Researcher: The target is a bacterial protein containing DUF503, with this sequence: MLFFQDTLKVNSFIKRGCFMFLGTLTFDLYMPESDSLKGKRFIVKSLKDRLRKRFNVSVAEDANDLWQRTTLWVVCVSNEGQHLDSTMQGVRGMIEKEPLIEVLNCTIDVS

The starting minibinder is: SRRFTLRRLRRVLARLRAETDPGARQRLIDHYAFLLGRVQGRPQITPDPAGHAKSLAEVKALVAQ

How does it sit?

Modeller: Every structure and binding effect here is computed, not measured. The binder's first two helices face an acidic patch. Its Arg8 and Arg38 pair with target Glu102, Arg15 with target Glu33, and Arg27 with target Asp35. Its His31 hydrogen-bonds to both glutamates, while its Phe34 and Pro47 rest against target Tyr30 and Leu104.

Researcher: R27I with F34L replaces the helix 2 residues meeting target Glu33 and Asp35, and target Tyr30, Glu102 and Leu104, respectively. Is binding diminished?

Modeller: Yes, predicted binding is greatly diminished, and no reliable pose emerges. Losing either the salt bridge or the aromatic ring could be responsible.

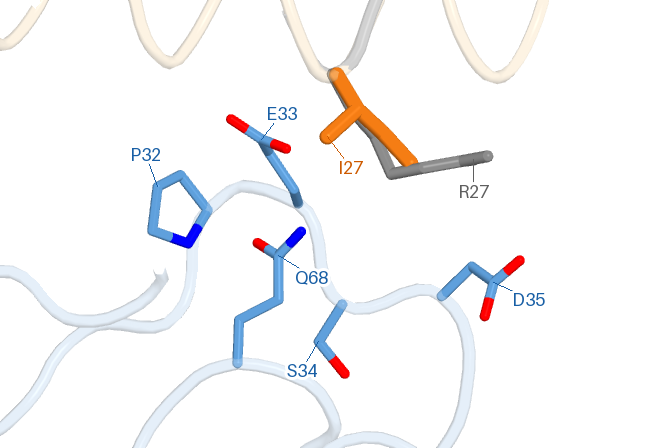
R27I laid onto the earlier pose near target Glu33 and Asp35, with the old side chain gray, the new orange and target residues blue. Dashes in these pictures mark polar contacts in a single prediction; the text follows the consensus of the predictions, so the two can differ.

Researcher: The binder's loop residue Gln44 has no lasting target contact. With Q44N, which way would binding move?

Modeller: Sharply upward, the prediction says, making this the baseline. Asn44 lies against target Leu104 and hydrogen-bonds to its backbone, while binder Thr46 gains contact with target Tyr30 and Leu104. The shorter amide probably suits the distance to that strand.

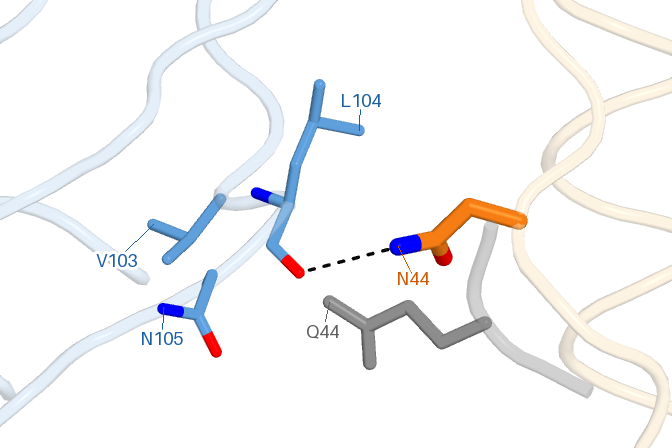
Q44N beside target Val103, Leu104 and Asn105.

Researcher: Would F34Y, adding a hydroxyl to the ring against target Tyr30, Glu102 and Leu104, strengthen the grip?

Modeller: No, the modelled grip is much weaker. Tyrosine keeps those contacts and hydrogen-bonds to target Val103's backbone, but the binder loses Phe4's contact with target Lys97, plus Leu28's packing and His31's hydrogen bond with target Glu33. Accommodating the hydroxyl may shift the binder.

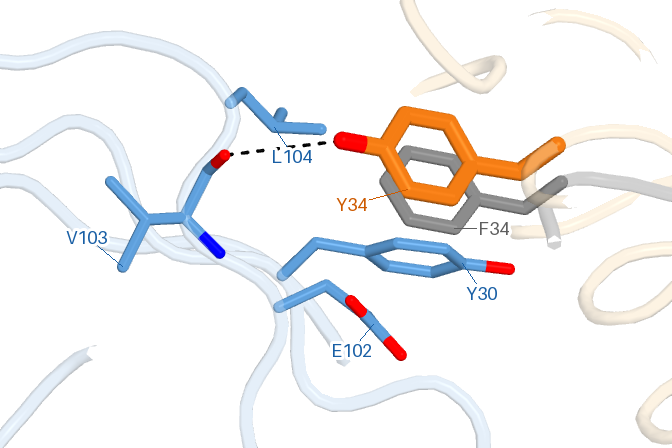
F34Y among target Tyr30, Glu102, Val103 and Leu104.

Researcher: The binder's loop residue Thr46 touches target Tyr30 and Leu104. What is the expected effect of T46F?

Modeller: It is expected to diminish binding greatly. Phenylalanine touches the same pair, but binder Pro47 leaves target Tyr30. Despite gains elsewhere, the bulky ring may crowd the loop.

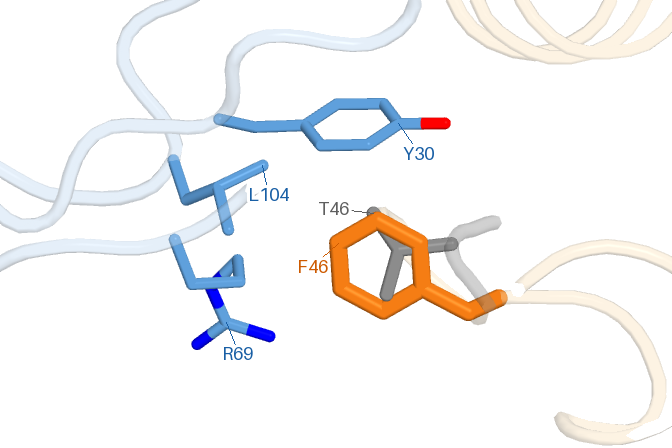
T46F near target Tyr30, Arg69 and Leu104.

Researcher: H31S with F34I removes two helix 2 rings, one meeting target Pro32, Glu33 and Glu102, the other target Tyr30, Glu102 and Leu104. Is binding diminished?

Modeller: Yes, severely in the prediction, with no dependable placement. Serine may be too short for histidine's hydrogen bonds, and isoleucine lacks a flat face, but their effects cannot be separated.

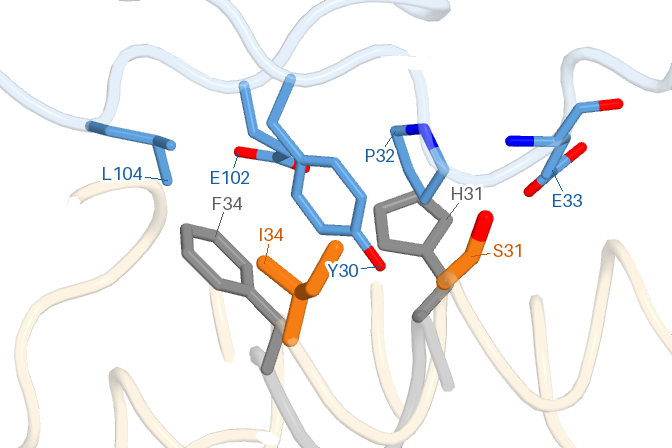
H31S and F34I overlaid on the earlier pose near target Tyr30, Glu33, Glu102 and Leu104.

Researcher: Arg11, in binder helix 1, only grazes target Pro99. Where would R11W take binding?

Modeller: Far downward, by computation, leaving the pose uncertain. The old contact explains little, though a positive charge may be useful near this acidic surface.

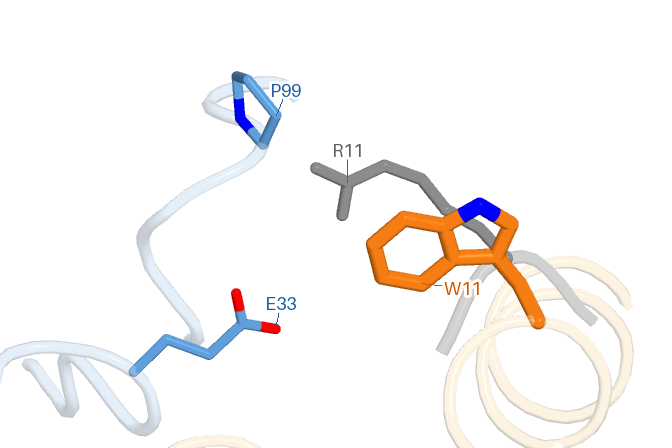
R11W overlaid on the earlier pose near target Glu33 and Pro99.

Researcher: Its neighbour Val12 hardly reaches target Glu33. Would V12A tighten the grip?

Modeller: No, the predicted grip is far weaker, with no convincing pose. So faint a contact doesn't explain that; valine may support the binder's own helix packing.

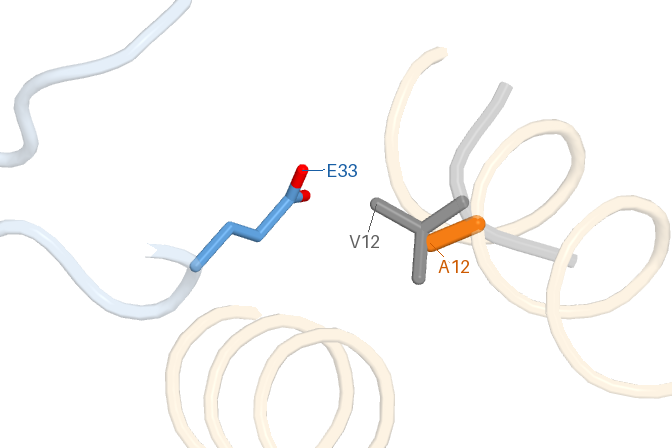
V12A overlaid on the earlier pose beside target Glu33.

Researcher: Binder Arg8 hydrogen-bonds to the backbone of target Glu96, Glu98 and Ile101 and pairs with target Glu102. Binder His31 bonds to target Glu33 and Glu102. What should R8H with H31M do?

Modeller: Binding is expected to fall steeply, and the placement is unresolved. Histidine probably lacks the reach and charge needed at position 8, and methionine cannot donate His31's hydrogen bonds. Either could matter.

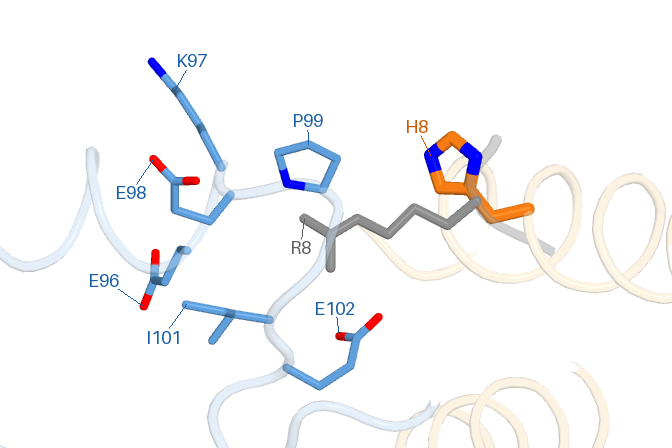
R8H overlaid on the earlier pose beside target residues Glu96 through Glu102.

Researcher: R15G removes helix 1's salt bridge to target Glu33, and its companion L35I alters a helix 2 residue skimming target Glu102. Does binding suffer?

Modeller: Yes, computed binding drops heavily, without a trustworthy pose. Glycine and the beta-branched isoleucine could each unsettle a helix, so neither takes the blame alone.

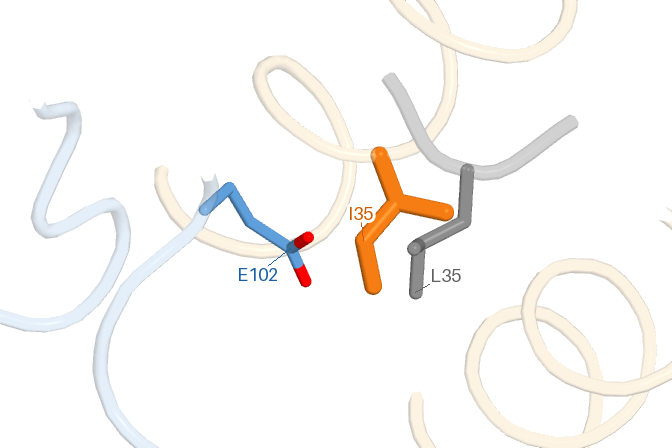
L35I overlaid on the earlier pose beside target Glu102.

Researcher: Arg38, in binder helix 2, pairs with target Glu102 and hydrogen-bonds to target Val103's backbone. Which way would R38K move binding?

Modeller: Downward, as modelled. Lysine keeps the charge but makes neither interaction, only brushing target Glu102. Arginine's longer, forked side chain seems necessary to span both partners.

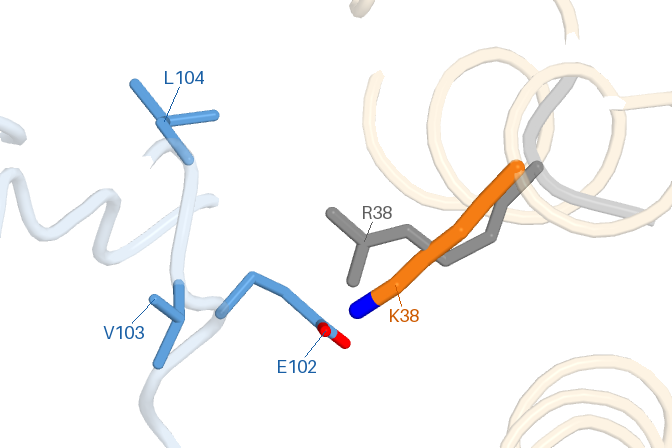
R38K beside target Glu102, Val103 and Leu104.

Researcher: Would T46N, at the loop position resting on target Tyr30 and Leu104, strengthen binding?

Modeller: No, it weakens predicted binding. Asn46 scarcely meets target Leu104, and binder Asn44 loses its hold on that residue. Together with T46F, this suggests that compact threonine helps seat the loop.

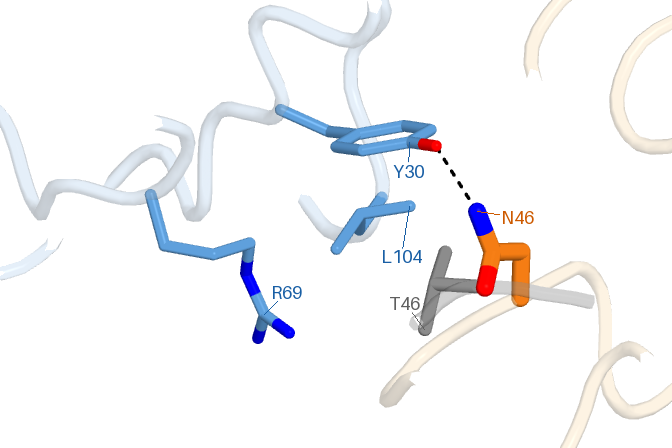
T46N near target Tyr30, Arg69 and Leu104.

Researcher: Binder Arg8 lies against target Pro99 and Glu102, besides making its backbone bonds and salt bridge. What is expected of R8K alone?

Modeller: It is expected to enhance binding, and becomes the baseline. Lysine keeps the backbone bonds and salt bridge. The binder also gains a backbone hydrogen bond from Ser1 to target Glu96, and packing from Arg11 to target Pro99 and His31 to target Glu33. The smaller charged tip may let helix 1 settle better.

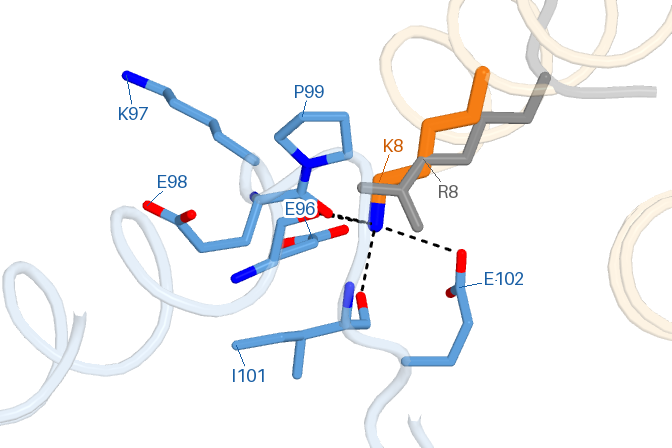
R8K beside target residues Glu96 through Glu102.

Researcher: Binder Leu35 makes only glancing contact with target Glu102. Is binding diminished in the L35E variant?

Modeller: Yes, the predicted loss is large, and no pose is secure. The new carboxylate may repel target Glu102 or disrupt hydrophobic packing within the binder.

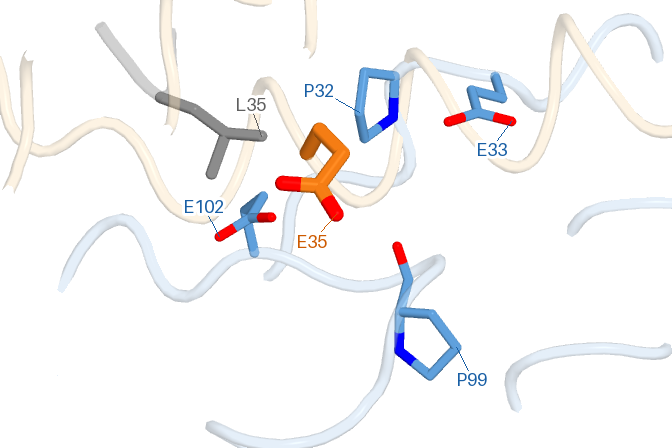
L35E overlaid on the earlier pose near target Pro32, Glu33, Pro99 and Glu102.

Researcher: If F34A removes the ring lying on target Tyr30, Glu102 and Leu104, where does binding go?

Modeller: Steeply downward, according to the prediction. Alanine just reaches target Tyr30, while binder Asn44 releases target Leu104 and binder Pro47 leaves target Tyr30. The ring probably helps position the neighbouring loop as well as covering this patch.

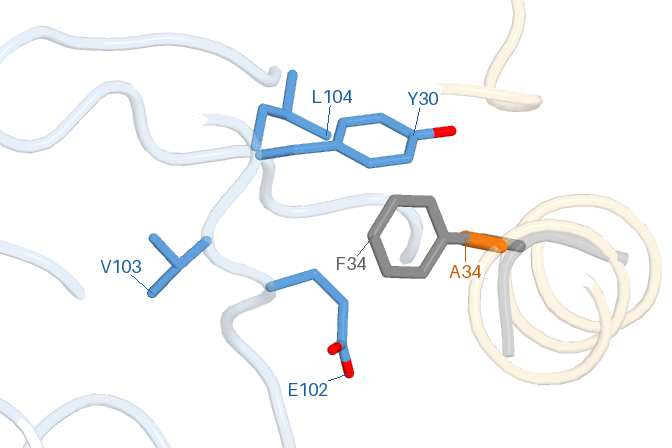
F34A among target Tyr30, Glu102, Val103 and Leu104.

Researcher: Leu56, in binder helix 3, brushes target Trp67. Would L56F improve the grip?

Modeller: No, modelled binding stays roughly where it is, so the change is not kept. Phenylalanine finds no persistent partner on the target.

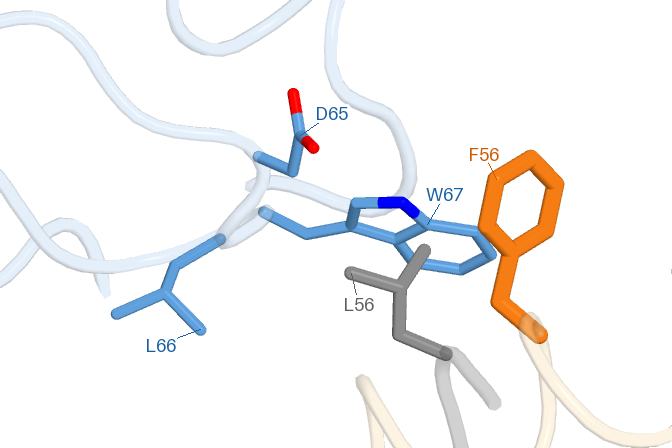
L56F near target Asp65, Leu66 and Trp67.

Researcher: Pro49, in the same helix, lightly touches target Arg69. What effect should P49E have?

Modeller: Essentially none is expected, and the baseline stands. Glutamate makes no stable target contact, so the opposite charges apparently stay too far apart to help.

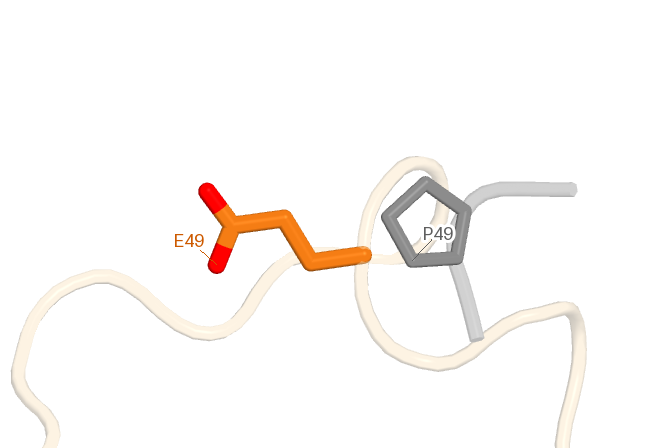
P49E with the old binder laid onto the new pose and no target residue close enough to draw.

Researcher: F34K puts a charge where the ring meets target Tyr30, Glu102 and Leu104. Is binding reduced?

Modeller: Yes, computed binding is far poorer, with no settled pose. Even beside target Glu102, a positive charge seems no substitute for a nonpolar ring.

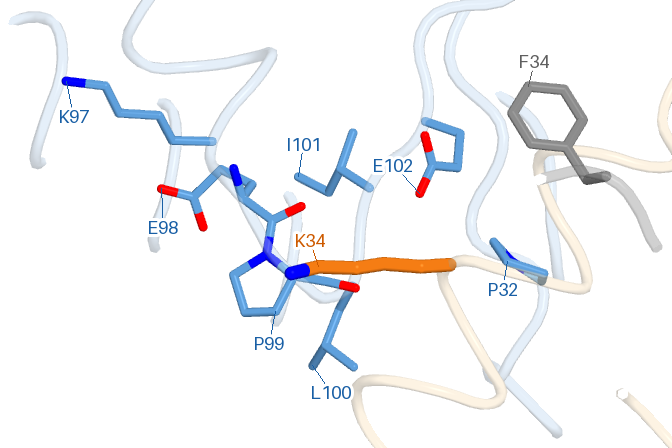
F34K overlaid on the earlier pose, with target Pro32 and Lys97 through Glu102.

Researcher: In binder helix 1, Phe4 rests on target Glu96 and Lys97, and Arg15 pairs with target Glu33. Which way would F4I with R15M move binding?

Modeller: Upward, in the prediction, and both changes are kept. Ile4 holds the same partners, while Met15 gives up the salt bridge and only grazes target Glu33. These contacts don't explain the gain, and neither change can be credited alone.

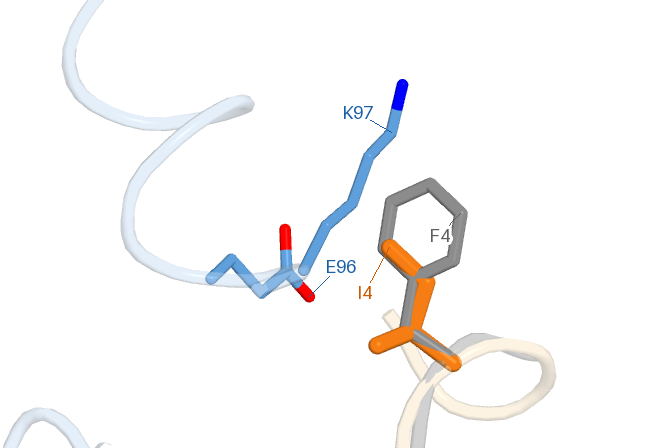
F4I beside target Glu96 and Lys97.

Researcher: Which variant ranks best overall?

Modeller: The one carrying F4I, R8K, R15M and Q44N. It has a confidently modelled interface and is predicted to bind far better than the start. Its sequence is: SRRITLRKLRRVLAMLRAETDPGARQRLIDHYAFLLGRVQGRPNITPDPAGHAKSLAEVKALVAQ

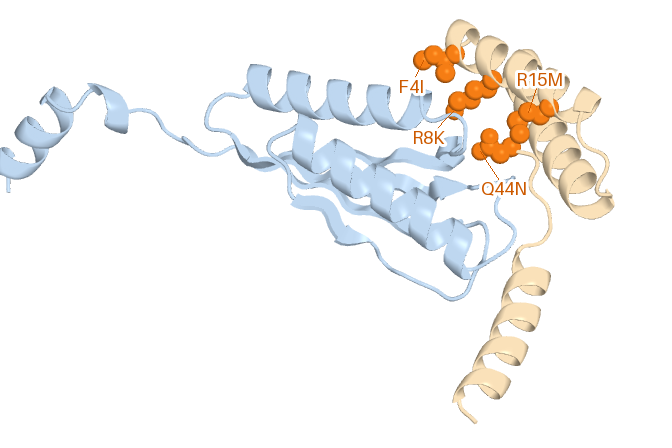
The final complex, with the target pale blue, the binder pale orange and side chains differing from the start as orange spheres.

Researcher: What does this target want from a binder?

Modeller: The predictions favor positive side chains that reach both target Glu102 and nearby backbone: lysine at binder position 8, but arginine at 38. Over target Tyr30 and Leu104, they favor phenylalanine at binder position 34 and a close-fitting loop of Asn44, Thr46 and Pro47.

Binder Arg27 and His31 engage the target's acidic loop around Glu33, though no variant isolates their contributions. Isoleucine at binder position 4 and methionine at 15 are favored as a pair. The binder's Arg11, Val12 and Leu35 appear worth keeping despite their faint initial contacts.

The predictions argue against shrinking, charging or hydroxylating binder residue 34, putting phenylalanine or asparagine at 46, and adding an acid at 35. The helix 3 changes at 49 and 56 make little computed difference.